# Fitting an antibody to a bacterial amidase domain

A negatively charged glutamate sits on a short helix in the middle of this site, with aromatic side chains on either flank. The target is a bacterial N-acetylmuramoyl-L-alanine amidase domain-containing protein, possibly just one domain of it, and the binder is an antibody Fv. All structures and binding outcomes here are computed, not measured.

Target: MRKINKIIVHCSDSDIEAHQDISVIDYWHRERGFAMVGYHYFITWDGTIQKGRDLERVGAHCVGQNADSIGICLGGRHKFTKVQFTTLKALLFDLITRFNLRTTDVYPHNHFDKNKTCPNFDLDKI

Starting binder: VH: QVQLQQPGAELVKPGASVKVSCKASGYDSTFVYIYWVKQRPGQGLEWIGRIFLDDGDTNYNQKFKGKATLTVDKSSSTAYMQLSSLTSEDSAVYYCAIRNGLLGRYKYYWGQGTSVTVSS VL: DIVMTQSQKFMSTSVGDRVSVTCKASQNIFSPLAWYQQKPGQSPKALIYSANNRFSGVPDRFTGSGSGTDFTLTISNVQSEDLAEYFCQQYYSDQRTFGAGTKLELK

Backbone model:
Amino acid sequence: MRKINKIIVHCSDSDIEAHQDISVIDYWHRERGFAMVGYHYFITWDGTIQKGRDLERVGAHCVGQNADSIGICLGGRHKFTKVQFTTLKALLFDLITRFNLRTTDVYPHNHFDKNKTCPNFDLDKI
Amino acid sequence: QVQLQQPGAELVKPGASVKVSCKASGYDSTFVYIYWVKQRPGQGLEWIGRIFLDDGDTNYNQKFKGKATLTVDKSSSTAYMQLSSLTSEDSAVYYCAIRNGLLGRYKYYWGQGTSVTVSS
Amino acid sequence: DIVMTQSQKFMSTSVGDRVSVTCKASQNIFSPLAWYQQKPGQSPKALIYSANNRFSGVPDRFTGSGSGTDFTLTISNVQSEDLAEYFCQQYYSDQRTFGAGTKLELK
């Protein structure tokens, strides 16, 4: 198992219903030259968790941070649901426990990329 | 089993309004969209808009803004489409359709359609 | 708006044949494309979603393929009950659009 030091939270930057599907994200990422979707998890508007890359695999979701992180993406840009946040919190609790992390090891994407607003919600207020 | 109930026909006069119902049952997701589609002979299928059953969030085909208004009664699981200022161009069969859920095992079903006839 | 073009309005075939209905998008829509069947006097029935996934209860002889701008619905071993009109629809954008339809006729 590769060492996991942090979790990075993203959004898909789309409020289109059809884009609430990791298979669409996978097509987008493959067209950009990735082998597959760069996230480890995708959370749809209805709170369903879709698996992306296996946790043993290094992600492709945050330049410079992929080697020791887990990438979680929520479907949305400005529209997010209460159930998405409930699911995210449950998933974060599970991963924090499993990898012996602290809640301070969870970051929004824009922590590492100051030119972005991703994930377009405040992690501290959900 | 997912089912949609629509009235079979509506006869209306030019300039009036009509409200078409679409009662949904048998869906098993909290994430349900109702879509509306117009069909006239020679025009094929035209998407009118969609409404989220839970909170009434709508998205419209730009061509139907001002013509169609979508609403929902969550307690009865019934969506409504109101057509205003009716003309002969509005005479068509109007379908509702349901998408139950967002993932690959979702169910997708069309109602039987409501024939709207605009006649003086 | 994304224009969906079905270049064949009519296609004639025989029972047992293989037929392909084509649909071209005016821009890249990736994979959110659906196929519908409409028999005379009936409402549309959904066949395919995400370009190549059959809905539950759709016979295996219906196959969707393609991505990007070029999409195909293939019907192998055509049956008499397949006499219908076939429509593609993109749902990649919020301004969803249909093709004009292809009417399959049996000889």

Numbering runs sequentially along each chain. Binder residues are marked heavy or light, and all others belong to the target.

The glutamate, Glu17, initially meets heavy Tyr33, Tyr35, Arg99 and Leu102, and light Arg96. The heavy chain also reaches toward Trp45, Asp46 and Lys79, and the light chain toward His19, Tyr27 and Trp28. Each variant is built on and compared with the incumbent, the best design so far.

## Variant 1

What is the effect of heavy Y33R and L102V on binding?

Prediction: Strongly positive, and both replacements are kept.

In CDR-H1, heavy Tyr33 only rests against Glu17. Arginine keeps that contact and adds salt bridges to Glu17 and Asp46, a plausible gain on an acidic patch. In CDR-H3, heavy Val102 gives up leucine's contacts with Glu17, Gln20 and Asp46, while heavy Phe52 settles against Trp45 and Lys79. Neither replacement is tested alone.

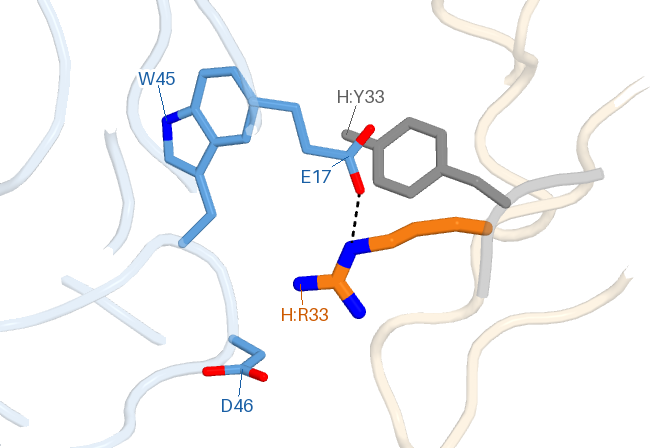
Heavy Y33R near Glu17, Trp45 and Asp46, with the old side chain gray, the new one orange and target residues blue. In every panel, a dashed line is a polar contact in that particular model; the description keeps to bonds found in a majority of the models.

## Variant 2

Suppose someone swaps in heavy F31W and light Y92W. Is that an upgrade?

Prediction: No, a large downgrade.

Heavy Phe31 lies against Trp45 and Asp46. Light Tyr92, in CDR-L3, nestles against His19 and Trp28 and hydrogen-bonds to both. The tryptophans may be too bulky, but the model finds no reliable pose to confirm it.

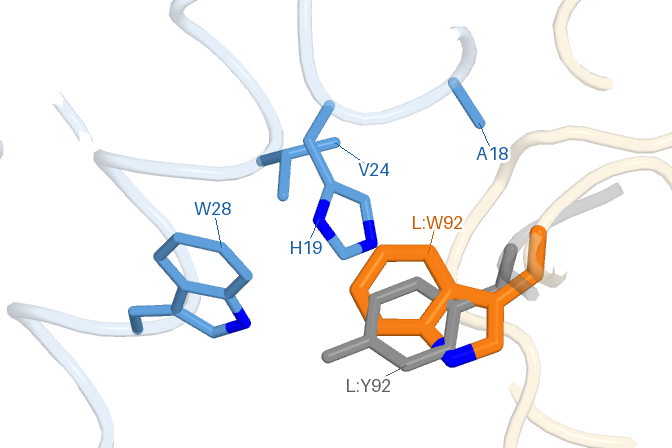
Light Y92W beside Ala18, His19, Val24 and Trp28.

## Variant 3

Would heavy F52N with light S93G and D94R be a step backward?

Prediction: Yes, binding worsens sharply.

In the incumbent, heavy Phe52 covers Trp45 and Lys79, light Asp94 leans on Ile16, and light Ser93 grazes it. The variant cannot be placed with confidence. The lost ring, a floppier loop or the reversed charge could each contribute.

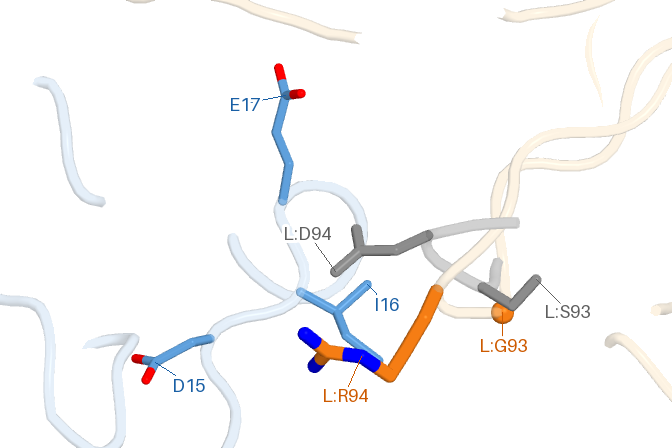
Light D94R and S93G laid onto the earlier pose, near Asp15, Ile16 and Glu17.

## Variant 4

Does heavy Y108G with light F30L and R96Y reduce binding?

Prediction: Yes, greatly.

Light Phe30, in CDR-L1, sits against Tyr27, Trp28 and Glu31, and light Arg96 pairs with Glu17. Heavy Tyr108 has no lasting target contact. No dependable pose emerges, perhaps because aromatic packing and a charge pair go together.

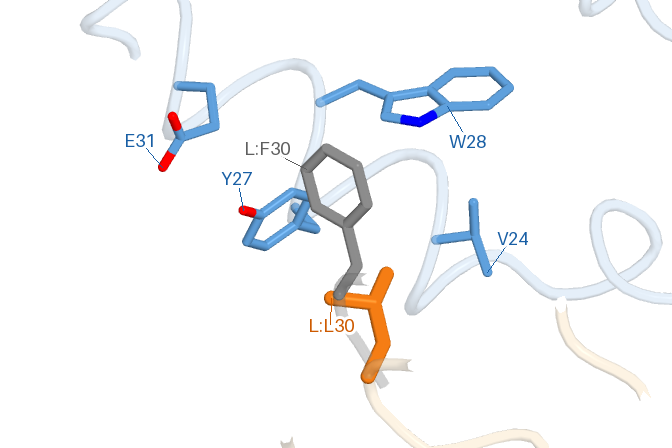
Light F30L among Val24, Tyr27, Trp28 and Glu31.

## Variant 5

How does heavy L103Y with light F30L and R96N affect binding?

Prediction: Negatively.

Heavy Leu103 touches Thr48 and Gln50. Tyrosine keeps Thr48 and hydrogen-bonds to Asp21 and, through backbone, to Asp46. However, light Leu30 reaches only Val24 and Tyr27, and neutral light Asn96 loses Glu17. These losses seem to outweigh the new bonds.

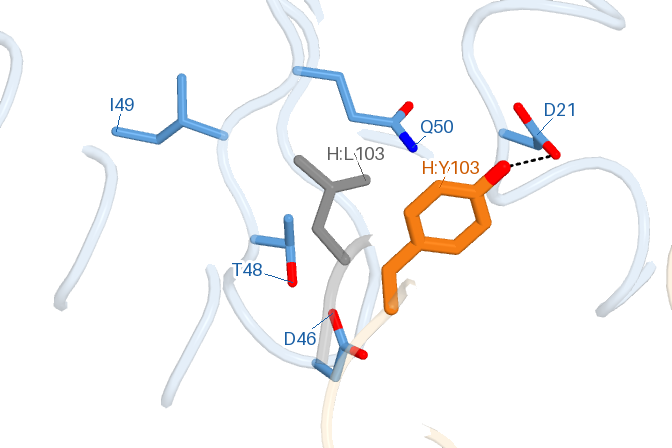
Heavy L103Y near Asp21, Asp46, Thr48, Ile49 and Gln50.

## Variant 6

Would swapping in light R96G be an upgrade?

Prediction: No, a severe downgrade.

Glycine removes the side chain that forms a salt bridge with Glu17, and the model no longer settles on a pose. This lone replacement shows that light Arg96 matters, probably for its charge, though glycine may also loosen CDR-L3.

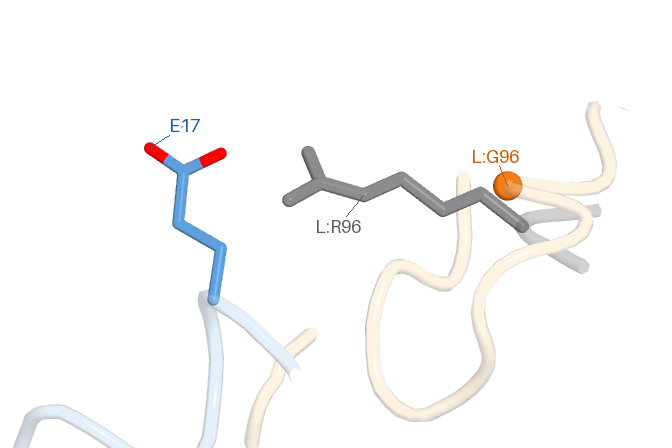
Light R96G opposite Glu17.

## Variant 7

Would light S93T set this binder back?

Prediction: No, it is a step forward, and it joins the incumbent.

Serine and threonine both just brush Ile16, so the contacts do not explain the gain. The branched threonine might steady CDR-L3.

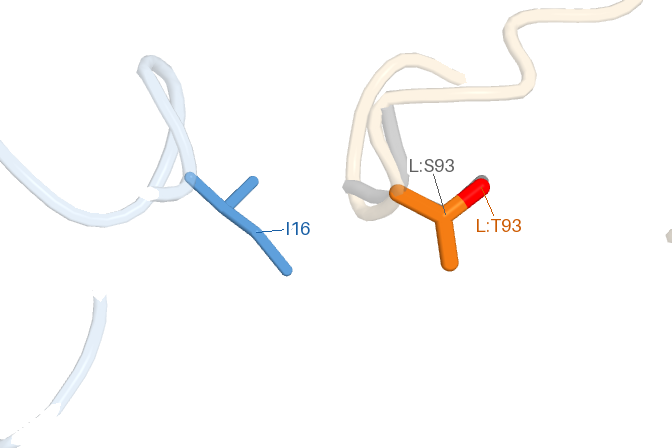
Light S93T next to Ile16.

## Variant 8

Does heavy D57Y reduce binding?

Prediction: Yes, it does.

Heavy Asp57, in CDR-H2, forms a salt bridge with Lys79. Tyrosine still touches the lysine but cannot balance its charge, the likely cost. Farther off, light Asn28 loses its hydrogen bond to Glu31.

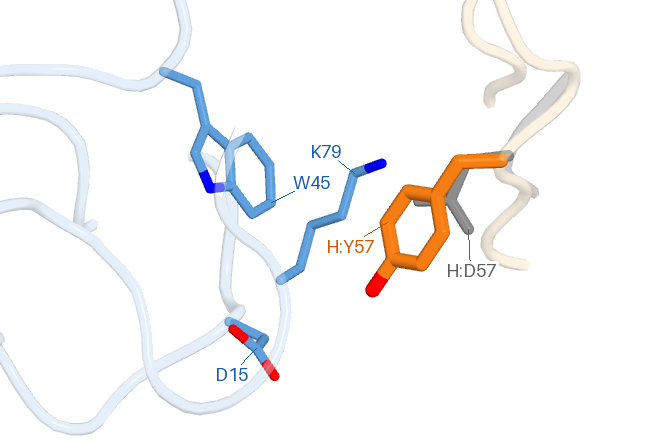
Heavy D57Y near Asp15, Trp45 and Lys79.

## Variant 9

What do heavy F31Y and F52L, with light F30L, do to binding?

Prediction: The effect is strongly negative.

Both heavy phenylalanines contact Trp45, and the light one contacts Tyr27 and Trp28. An added hydroxyl or the loss of flat rings could spoil those fits, but without a trustworthy pose the cause stays open.

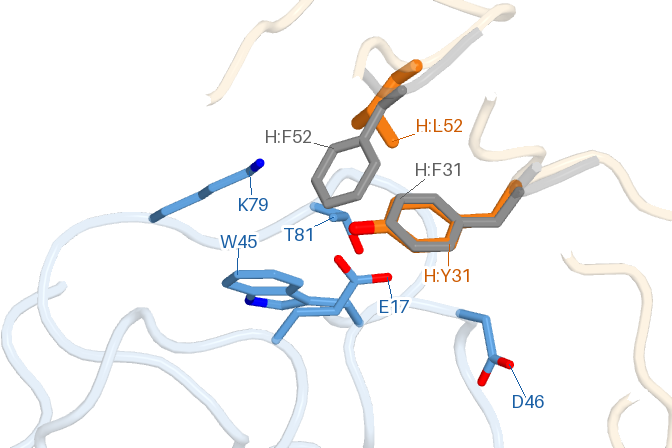
Heavy F31Y and F52L around Glu17, Trp45, Asp46, Lys79 and Thr81.

## Variant 10

Suppose light F30L and Y92F go in. Is that an upgrade?

Prediction: No, a major downgrade.

Light Leu30 again trades Trp28 and Glu31 for Val24. Light Phe92, lacking tyrosine's hydroxyl, loses the hydrogen bonds to Trp28 and His19 and only skims Ile16, Ala18 and His19. Both positions let go of Trp28, which may explain the drop.

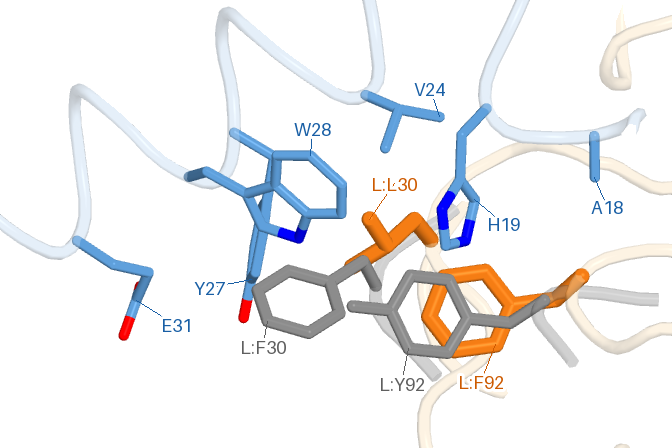
Light Y92F and F30L facing Ala18, His19, Val24, Tyr27, Trp28 and Glu31.

## Variant 11

Would heavy F31H and Y35V be a step backward?

Prediction: Yes, a long one.

Histidine puts a more polar ring where phenylalanine meets Trp45, and valine cannot make heavy Tyr35's hydrogen bond to Glu17. The pose is too uncertain to say which matters more.

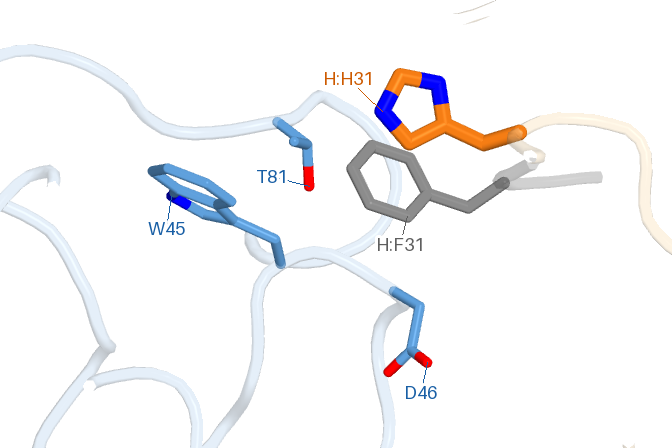
Heavy F31H laid onto the earlier pose, near Trp45, Asp46 and Thr81.

## Variant 12

Do heavy R99H and light Y91L weaken binding?

Prediction: Yes, considerably.

Heavy Arg99 forms a salt bridge with Glu17, which the shorter, mostly neutral histidine is unlikely to match. Light Tyr91 covers Ala18, and leucine offers less surface. No convincing pose is found.

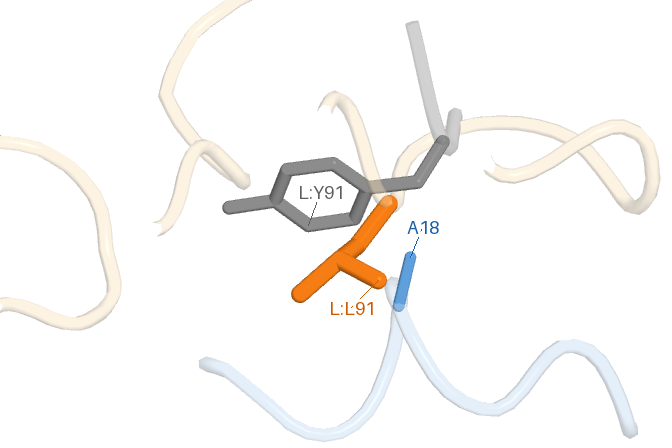
Light Y91L beside Ala18.

## Variant 13

What is the effect of heavy G101K?

Prediction: Negative.

Heavy Gly101 grazes Asp46, whereas lysine grazes Thr48 and finds no acidic partner. Heavy Tyr106 gains a hydrogen bond to Asp46, but heavy Arg33 loses its packing against Glu17. CDR-H3 may need glycine's flexibility here.

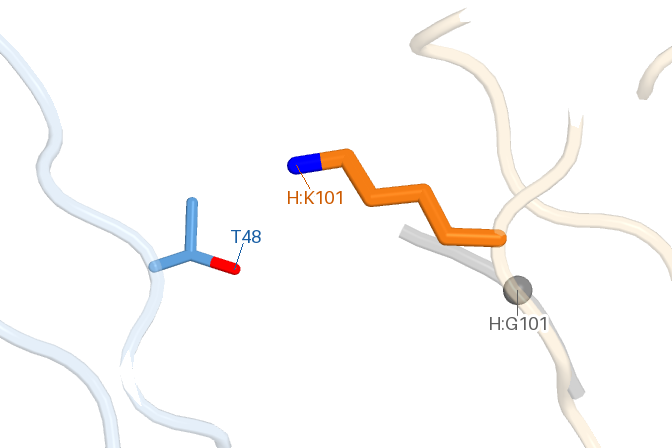
Heavy G101K near Thr48.

## Variant 14

Would heavy R33W with light R96Y be an upgrade?

Prediction: No, a steep downgrade.

The salt bridges these arginines make with Glu17 disappear, as does heavy Arg33's with Asp46. The binder shifts, leaving heavy Trp33 against Lys79 and light Tyr96 faintly touching Ile16. Heavy Arg50 also parts from Glu17. Rings seem poor substitutes for charge here.

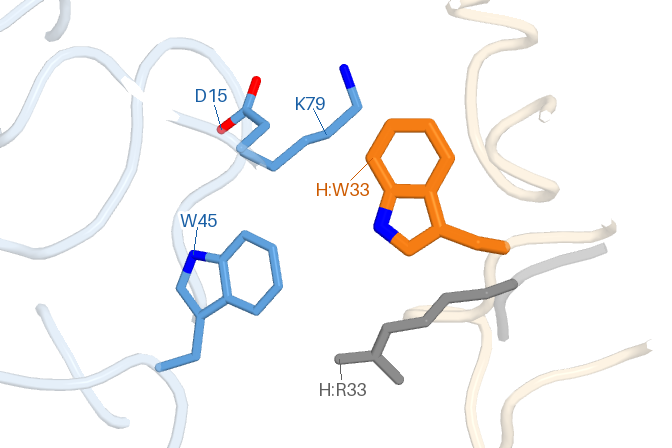
Heavy R33W near Asp15, Trp45 and Lys79, with the old binder laid onto the new pose.

## Variant 15

Would light S31K, Y92R and R96A be a step backward?

Prediction: Yes, binding worsens greatly.

Light Lys31 loses serine's faint contact with Ser23 and Val24. Light Arg92 gives up tyrosine's hold on His19 and Trp28, light Ala96 cannot reach Glu17, and light Phe30 slips off Trp28 and Glu31. Positive charge placed elsewhere apparently does not compensate.

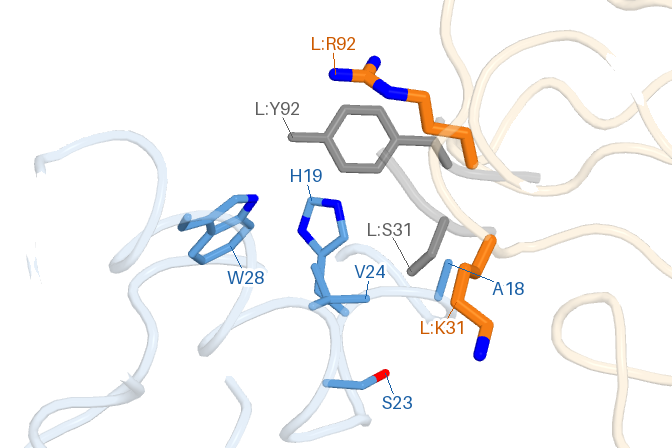
Light Y92R and S31K near Ala18, His19, Ser23, Val24 and Trp28.

## Variant 16

Do heavy L103T and Y106L, with light P32V, reduce binding?

Prediction: No, they increase it, and all are carried forward.

Heavy Thr103 touches Gln50 more lightly than leucine does, and light Val32 likewise eases off Ala18 and Val24. Neither residue at heavy 106 holds the target steadily. The gain may be indirect: heavy Val102 now fits against Gln20 and Thr44 and makes a backbone hydrogen bond to Asp46, although heavy Arg33 loses its bridge to Asp46.

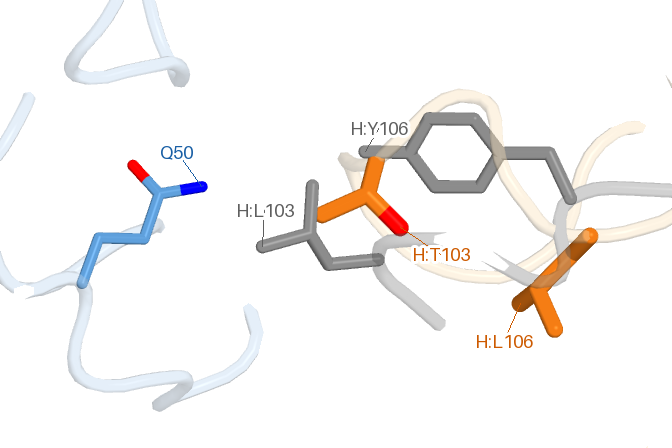
Heavy L103T and Y106L near Gln50, with the old binder laid onto the new pose.

## Variant 17

What is the effect of heavy F31Q and light Y91W?

Prediction: Strongly negative.

Glutamine removes the ring lying on Trp45 and Asp46, and tryptophan may crowd Ala18. Both explanations are tentative, since the model cannot place this variant reliably.

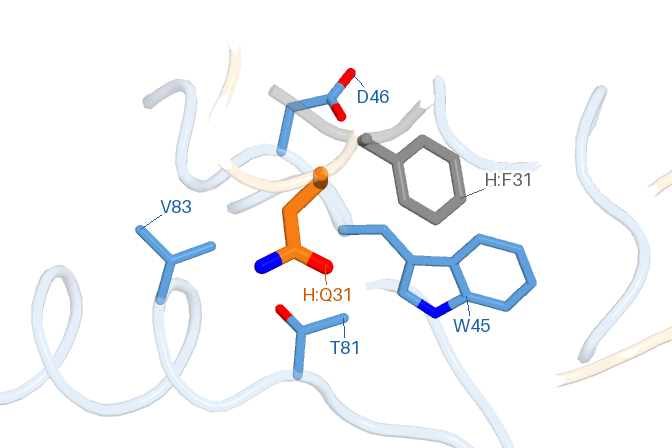
Heavy F31Q near Trp45, Asp46, Thr81 and Val83.

## The resulting design

Variant 16 is the best overall, with a confidently modelled interface and predicted binding far better than the start. It carries heavy Y33R, L102V, L103T and Y106L, and light P32V and S93T.

Final binder: VH: QVQLQQPGAELVKPGASVKVSCKASGYDSTFVRIYWVKQRPGQGLEWIGRIFLDDGDTNYNQKFKGKATLTVDKSSSTAYMQLSSLTSEDSAVYYCAIRNGVTGRLKYYWGQGTSVTVSS VL: DIVMTQSQKFMSTSVGDRVSVTCKASQNIFSVLAWYQQKPGQSPKALIYSANNRFSGVPDRFTGSGSGTDFTLTISNVQSEDLAEYFCQQYYTDQRTFGAGTKLELK

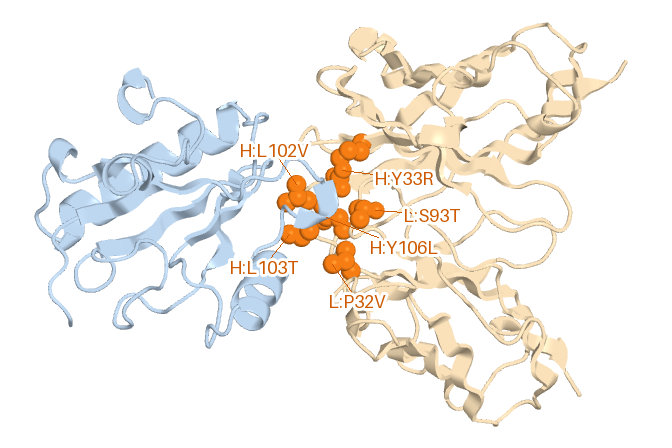
The final complex, with the target pale blue, the binder pale orange and side chains that differ from the start as orange spheres.

## What does this target want?

The predictions favor positive charge around Glu17, from arginines at heavy 33 and light 96, backed by a hydrogen bond from heavy Tyr35. Lys79 suits negative charge, supplied by heavy Asp57 and Asp55.

On the flanks, they favor aromatic rings: heavy Phe31 and Phe52 on Trp45, light Phe30 on Tyr27 and Trp28, light Tyr91 on Ala18, and light Tyr92 hydrogen-bonding to His19 and Trp28. These were changed only in combination, so their individual worth is less certain. Compact side chains at heavy 102 and 103 and threonine at light 93 accompany the gains.

The predictions argue against removing the charges paired with Glu17 or Lys79, replacing those rings even with close relatives, or putting lysine at heavy 101.